# A minibinder against a transcriptional regulatory protein from Dictyoglomus

The target is a transcriptional regulatory protein from Dictyoglomus.

Target sequence: MKKILIVEDEQNVRGLIKETLEFLNKYEIHEAGTGKEALEKIKELNPDLVILDIMLPDIDGYTICEQIKEDPSLNSLVLILTARSSDLDKRVGYSMGADDYMTKPFGLADLITRVENLLGE

Starting binder sequence: SKREEVERLFRELLEQGKDLDIALNEYMAVEDKGSPEYEEAEKVLLEQRAKNREHRAKLKKALQ

Here is the predicted structure of the unmutated complex.
């Protein structure tokens, strides 16, 4: 069963994303509310996908994405989720190795589609 | 028929999902987390989550 780590500091947003993906009954869902917790869980779990909100309280999410992609022991795909929608922000996300990029506002159905496309569902 | 009921429930789930998306995005857009606007947006989001769970449960039961 594929492992997904949701990295989002807002509990209501994180909980809704978790519950939406759990309804699919295909994935092992894990959560992190901070960048520090995320890095610990990424190393522990080596998740197949990290859904990563850039706006975290402690660590820049682009830094987390870069660390994932530079670590040869990790195989995680990264879907960036952010309010930052400029062409520059998107190019920075992809230059740090993000595999997909979704801006707020977003639809939960679009999130599901992107997750399924990334994980080969 | 059962097929017609499943199709109706699926359409209702998709339609309610649009309301859930709106509630989620309005909640995320509120900057002042101490404001009455934030509290109201949170309340609406939690209401829409509950409705969404209800619609999903109905569809799951009809698929059995």
């Amino acid at each position: 069963m594929k492992k997904i780590l949701i990295v989002e500091d807002e509990q209501n947003v994180r909980g809704l994303i978790k519950e939406t993906l759990e309804f699919l009954n295909k994935y092992e869902i894990h959560e992190a509310g901070t960048g520090k917790e995320a890095l610990e869980k990424i190393k522990e779990l080596n998740p197949d996908l990290v859904i990563l909100d850039i706006m975290l309280p402690d660590i820049d999410g682009y830094t987390i994405c870069e660390q994932i992609k530079e670590d040869p022991s990790l195989n995680s795909l990264v879907l960036i989720l952010t309010a930052r929608s400029s062409d520059l922000d998107k190019r920075v996300g992809y230059s740090m190795g993000a595999d997909d990029y979704m801006t707020k506002p977003f639809g939960l159905a679009d999130l599901i589609t992107r997750v399924e496309n990334l994980l080969g569902e | 028929s059962k097929r017609e009921e499943v199709e109706r429930l699926f359409r209702e789930l998709l339609e309610q999902g649009k309301d859930l998306d709106i509630a989620l995005n309005e909640y995320m857009a509120v900057e002042d987390k101490g404001s009455p606007e934030y509290e109201e947006a949170e309340k609406v989001l939690l209401e829409q989550r509950a409705k969404n769970r209800e619609h999903r449960a109905k569809l799951k039961k009809a698929l059995q």

All structures and changes in binding described here come from computational prediction, not from measurement.

## Helix 3 and the target's Glu19

The first trial, R49Y, is predicted to destabilize the complex greatly. In the starting design, Arg49 on the binder's helix 3 lies against the target's Leu16 and forms a salt bridge with its Glu19. Arginine suits such a site because it joins a long hydrocarbon stem to a positive tip. Tyrosine lacks the charge, which may explain the loss, but the variant cannot be placed reliably on the target, so its contacts are unknown.

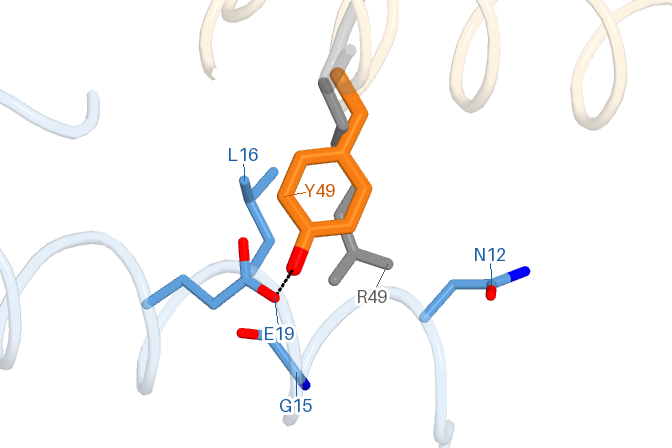
R49Y beside the target's Asn12, Gly15, Leu16 and Glu19, with the old side chain in gray, the new one in orange and target residues in blue. The close-ups each come from a single predicted structure, whose polar contacts are dashed; some don't hold up in repeat predictions, and the text doesn't count them.

Combining R49L with R56F also brings a large predicted destabilization. Leucine could in principle still meet the target's Leu16 but cannot pair with Glu19, while phenylalanine replaces a binder arginine that rests on the target's Phe23. No dependable arrangement emerges to show whether the rings would meet, and the effects of the substitutions cannot be separated.

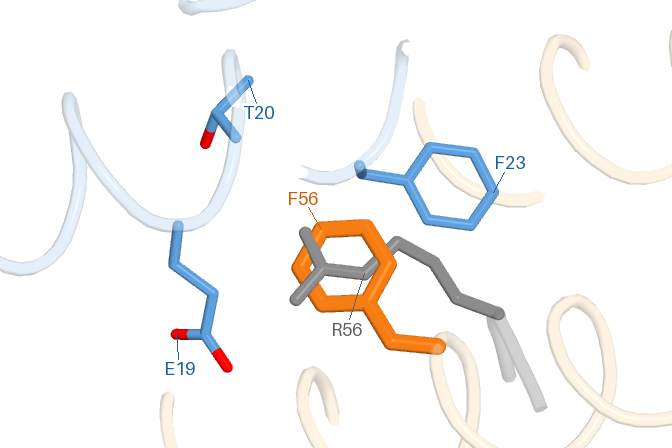
R56F with the target's Glu19, Thr20 and Phe23.

R53H leaves the predicted stability about unchanged. The binder's Arg53 forms its own salt bridge with the target's Glu19, and histidine instead leans on that glutamate and hydrogen-bonds to it. The binder's Lys60 also gains contact with the target's Phe23. A salt bridge thus seems dispensable at position 53, but the starting sequence remains the best design so far.

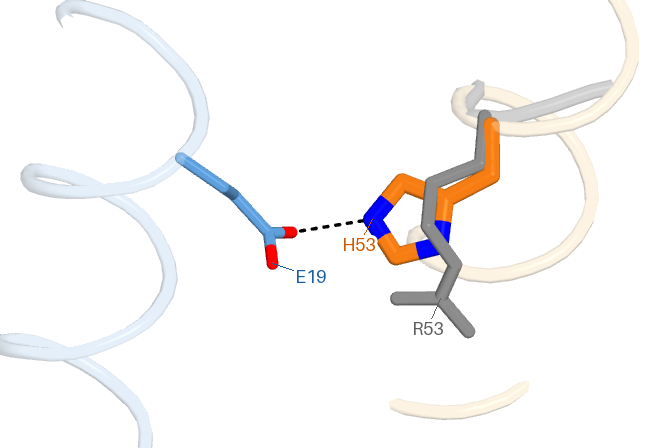
R53H next to the target's Glu19.

## Helix 2 and the surface around the target's Leu16 and Leu108

L20V is predicted to destabilize the complex. Leu20, on the binder's helix 2, makes nonpolar contact with the target's Leu16 and Leu108. Valine is also hydrophobic, but it is shorter and less favorable in a helix. It may fail to reach those leucines, although the modelled complex is too uncertain to show this.

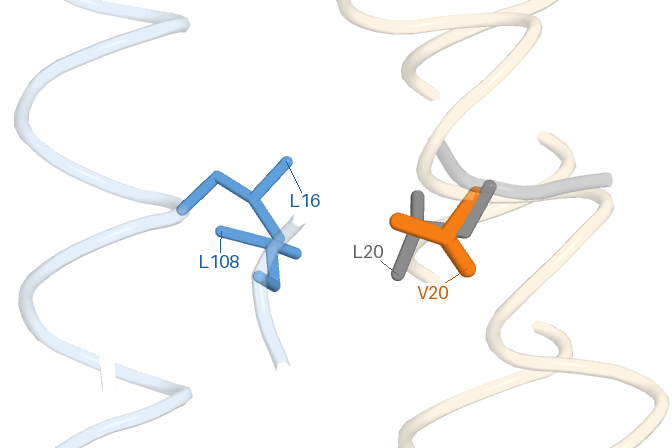
L20V with the target's Leu16 and Leu108.

Together, D21E and E42D are predicted to destabilize the complex severely. The binder's Asp21 sits against the target's Gly107 and hydrogen-bonds to the backbone of Leu108, while Glu42, on helix 3, hydrogen-bonds to the target's Asn12. Both substitutions preserve charge but alter length, and hydrogen bonds are sensitive to distance. That is a plausible cause, though the variant has no well-defined position on the target and neither change is tested alone.

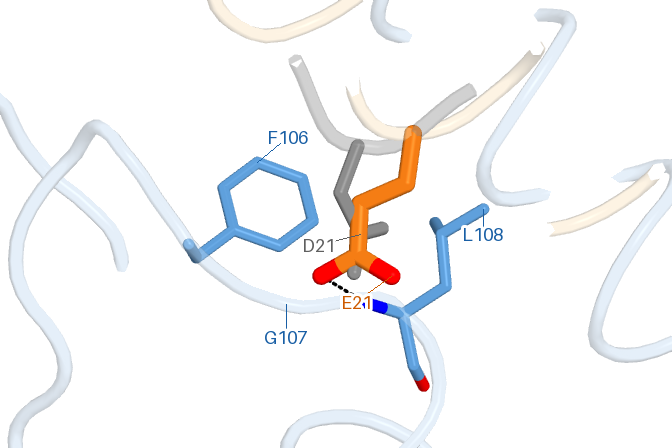
D21E beside the target's Phe106, Gly107 and Leu108.

With L20W, the prediction is a much less stable complex. The leucine that fits against the target's Leu16 and Leu108 gives way to a broad, rigid indole, and no trustworthy binding geometry results. Since the smaller valine also loses ground, this site appears to select for size and shape as well as hydrophobicity.

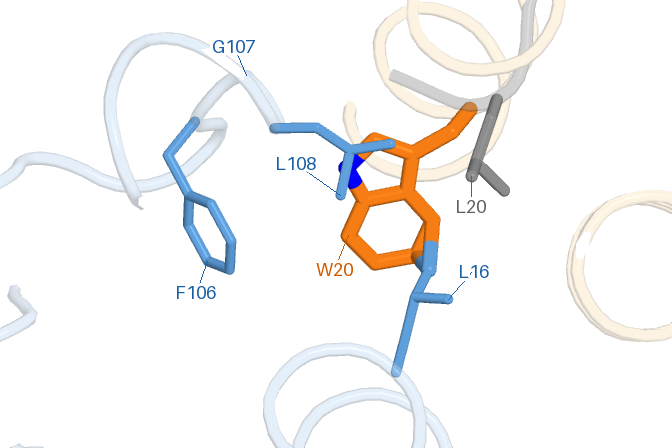
L20W among the target's Leu16, Phe106, Gly107 and Leu108.

The next trial pairs L20R with N25D and is predicted to be strongly destabilizing. Arginine brings a charge to the nonpolar site of the binder's Leu20. The binder's Asn25 touches the target's Pro105 and hydrogen-bonds to the backbone of Phe106, and aspartate lacks its amide hydrogen-bond donor. Either change could be responsible, and the structure is too doubtful to decide between them.

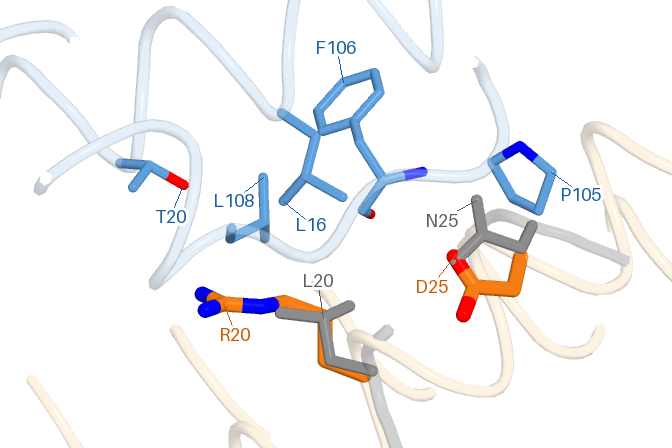
L20R and N25D with the target's Leu16, Thr20, Pro105, Phe106 and Leu108.

Y27P likewise carries a large predicted destabilization. The binder's Tyr27 covers the target's Glu10, Asn12 and Val13, and hydrogen-bonds to Glu10 and Asn12. Proline removes the aromatic ring and hydroxyl and tends to break helices, so both the contacts and the fold may suffer. The variant's own contacts cannot be assigned, and the starting sequence is still the best design so far.

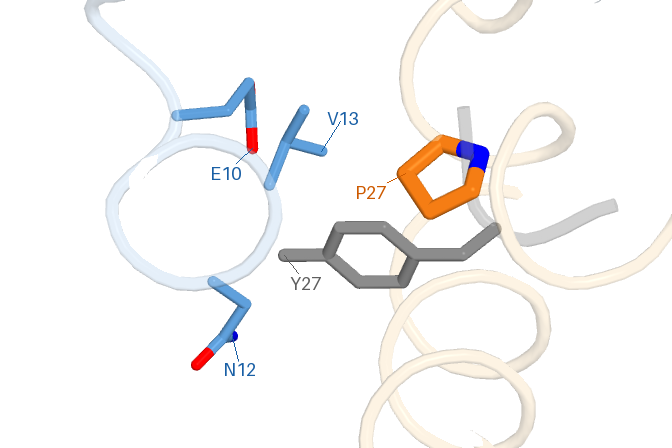
Y27P facing the target's Glu10, Asn12 and Val13.

## Along the target helix from Asn12 to Glu19

R53Q is predicted to stabilize the complex. The salt bridge from the binder's Arg53 to the target's Glu19 becomes a hydrogen bond from a neutral amide. With the binder's Arg49 already paired to that glutamate, a neutral donor may serve it without crowding positive charges. Histidine also hydrogen-bonds here and brings no gain, however, so the contacts do not fully explain glutamine's advantage. Gln53 is carried forward.

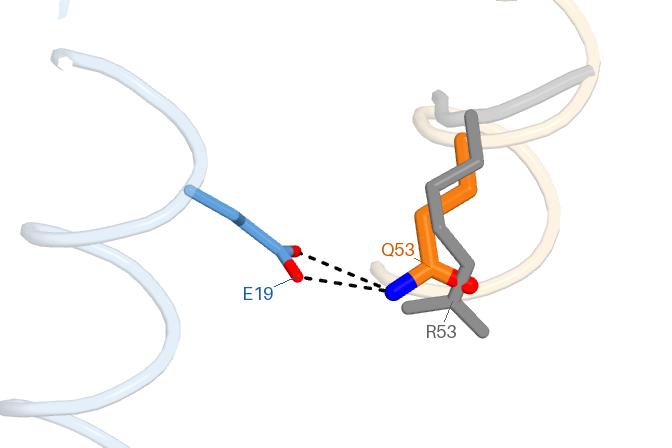
R53Q next to the target's Glu19.

Adding L45F stabilizes the predicted complex further. Leu45, on the binder's helix 3, only grazes the target's Asn12 and Leu16, whereas phenylalanine settles against both, probably filling space that leucine leaves open. Nearby, the binder's Leu46 gains packing against Asn12 as its Tyr27 loses it. The binder's Tyr38 also loses a hydrogen bond to the target's Glu10, and its Glu42 comes close to that like charge. Despite these apparent costs, Phe45 joins Gln53 in the best design so far.

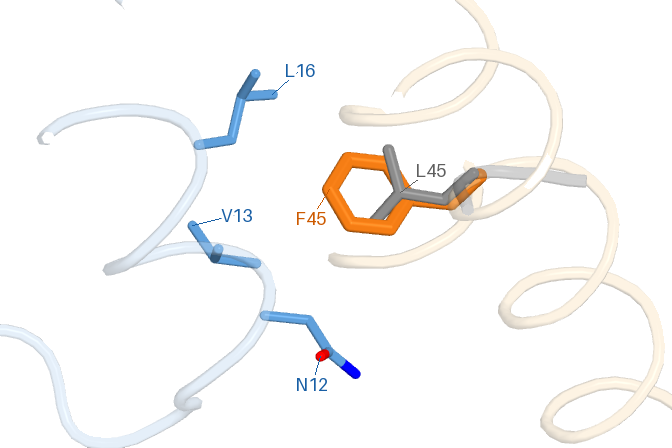
L45F with the target's Asn12, Val13 and Leu16.

On this background, D21T with R49K is predicted to destabilize the complex sharply. The binder's Arg49 here runs along the target's Gly15, Leu16 and Glu19 and retains its salt bridge. Lysine keeps the charge but lacks the flat guanidinium group, and threonine may not reproduce the hydrogen bond from Asp21 to the backbone of the target's Leu108. The binder finds no reliable placement, so neither substitution can be singled out, and both are dropped.

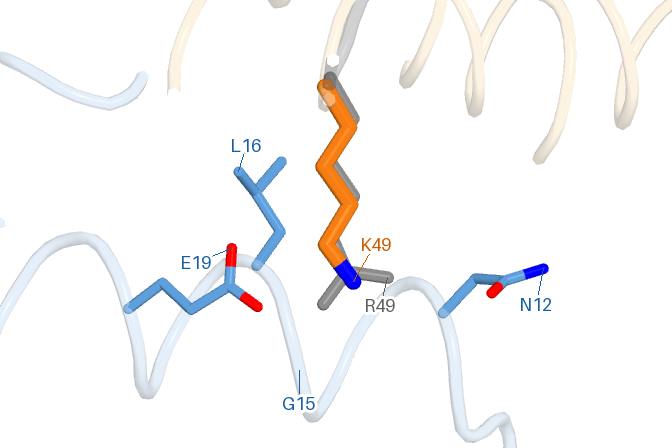
R49K beside the target's Asn12, Gly15, Leu16 and Glu19.

## Helices 1 and 3 around the target's Phe23 and Ala109

E7N and K60L, made together, are predicted to stabilize the complex. Glu7, on the binder's helix 1, has no lasting contact with the target, but Asn7 rests against the target's Leu24 and hydrogen-bonds to its backbone. On helix 3, Lys60 merely brushes the target's Phe23, while Leu60 presses a nonpolar surface against the ring.

More of helix 1 engages as well: Val6 meets Phe23, and Arg3 hydrogen-bonds to that residue's backbone and touches the target's Asn25. The binder's Arg49 and Gln53 lose their packing against the target's Glu19 but keep their polar bonds to it. Better enclosure of Phe23 and Leu24 probably accounts for the gain, though neither substitution can be credited alone. Both are carried forward.

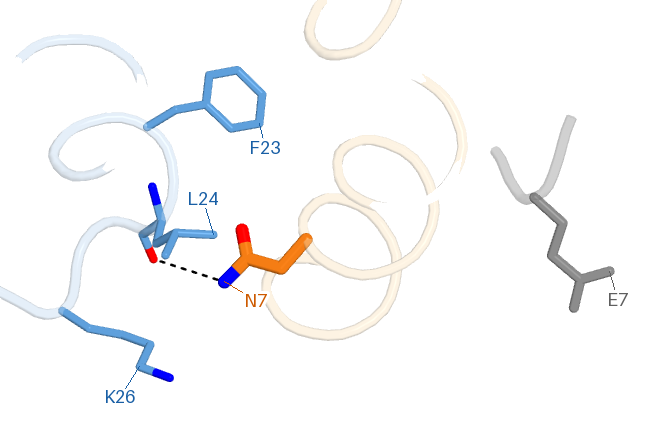
E7N near the target's Phe23, Leu24 and Lys26, with the old binder laid onto the new pose.

The reversion Q53R is predicted to destabilize the complex greatly. Arginine replaces the hydrogen bond to the target's Glu19 with a salt bridge, and both it and the binder's Arg49 now lie against that residue. Yet the binder's Arg3 and Val6 lose their hold on the target's Phe23 and Asn25. Closer engagement of Glu19 may come at the expense of helix 1, which would explain why arginine costs more here than glutamine first gained. Gln53 stays.

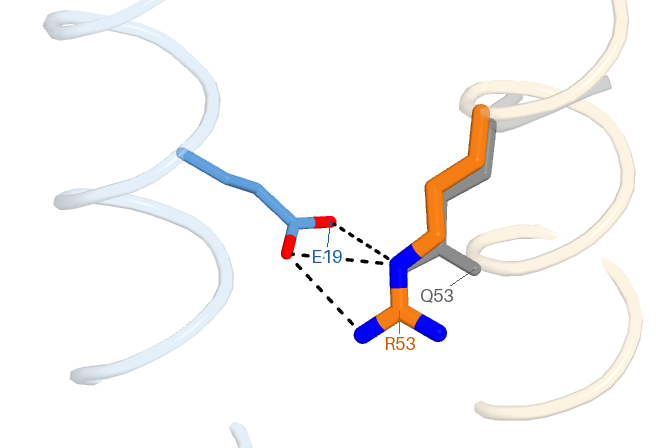
Q53R next to the target's Glu19.

A large predicted destabilization also follows R11K. In the best design so far, Arg11 on helix 1 touches the target's Ala109, hydrogen-bonds to Thr113 and forms a salt bridge with Glu116. Lysine maintains no consistent contact, and the contacts of the binder's Arg3 and Val6 again disappear as its Arg49 closes on the target's Glu19. Charge alone seems insufficient, and arginine's reach and spread of hydrogen-bond donors probably matter. Arg11 is retained.

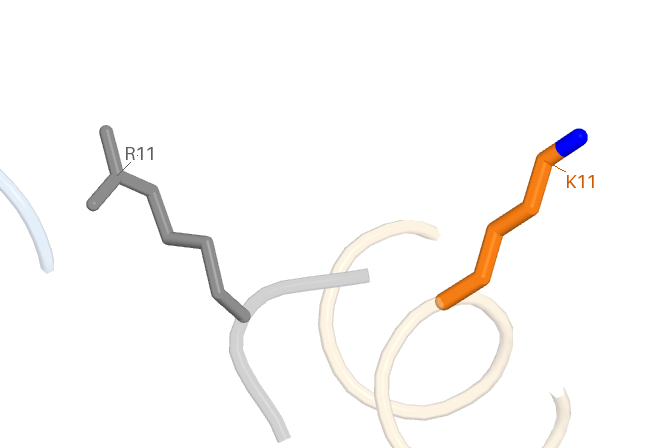
R11K, with the old binder laid onto the new pose and no target residue near enough to be drawn.

L60M makes essentially no difference to predicted stability. Methionine lies against the target's Phe23 just as the binder's Leu60 does, which suggests that this position accepts nonpolar side chains of similar size but different shape. The best design so far keeps leucine.

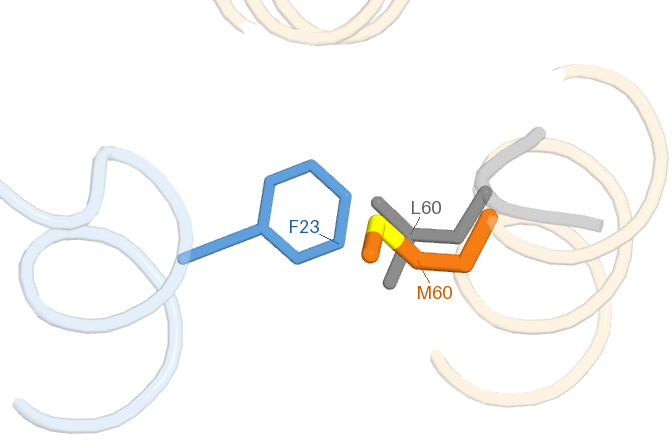
L60M beside the target's Phe23.

L14F is predicted to destabilize the complex by a wide margin. Leu14, on the binder's helix 1, nestles against the target's Leu108 and Ala109, whereas phenylalanine holds no persistent contact. The binder's Arg3 and Val6 once more disengage, while its Arg49 and Gln53 gain packing against the target's Glu19. The ring may be too bulky for the site and so unseat helix 1. Leu14 is kept.

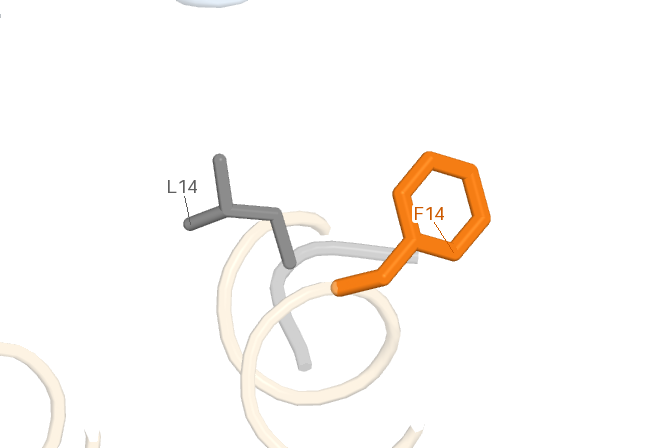
L14F, with the old binder superimposed on the new pose and no target residue close enough to appear.

## The interface as a whole

The best design overall carries E7N, L45F, R53Q and K60L, and is predicted to form a far more stable complex than the starting binder, with a confidently modelled interface.

Final binder sequence: SKREEVNRLFRELLEQGKDLDIALNEYMAVEDKGSPEYEEAEKVFLEQRAKNQEHRAKLLKALQ

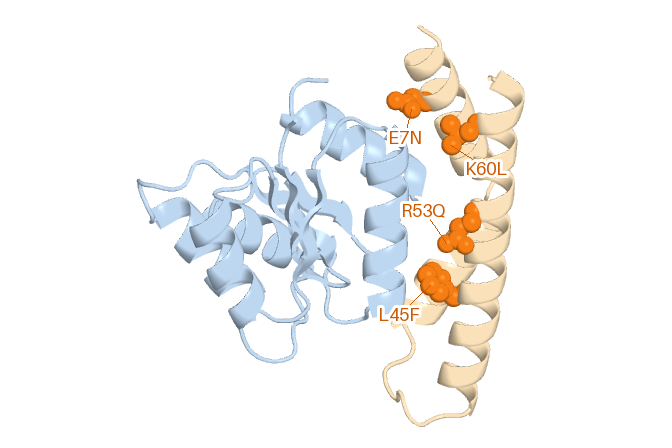
The whole final complex, with the target in pale blue, the binder in pale orange and the side chains that differ from the start as orange spheres.

The predictions favor a closely fitted nonpolar center, in which the binder's Leu14, Leu20, Leu24, Met28 and Phe45 cover the target's Val13, Leu16, Phe106 and Leu108. Leucine fares best of the residues tried at positions 14 and 20, while position 45 benefits from an aromatic ring. The binder's Val6, Phe10, Leu59 and either leucine or methionine at 60 gather around the target's Phe23. Of these binder positions, 6, 10, 24, 28 and 59 are never varied, so their roles rest on modelled contacts alone.

Around the nonpolar surfaces, the favored binder has Asn7, Asp21 and Asn25 bonded to the target's backbone, and Tyr27 bonded to its Glu10 and Asn12. It places arginines at 11 and 49, opposite the target's Glu116 and Glu19 respectively, with a neutral glutamine at 53.

The predictions argue against bulky rings at 14 and 20, valine at 20, proline at 27, tyrosine at 49 and a return to arginine at 53. They also counsel caution with swaps that preserve charge but alter reach, such as lysine at 11, and with changes that tighten contact at the target's Glu19 while loosening the binder's helix 1.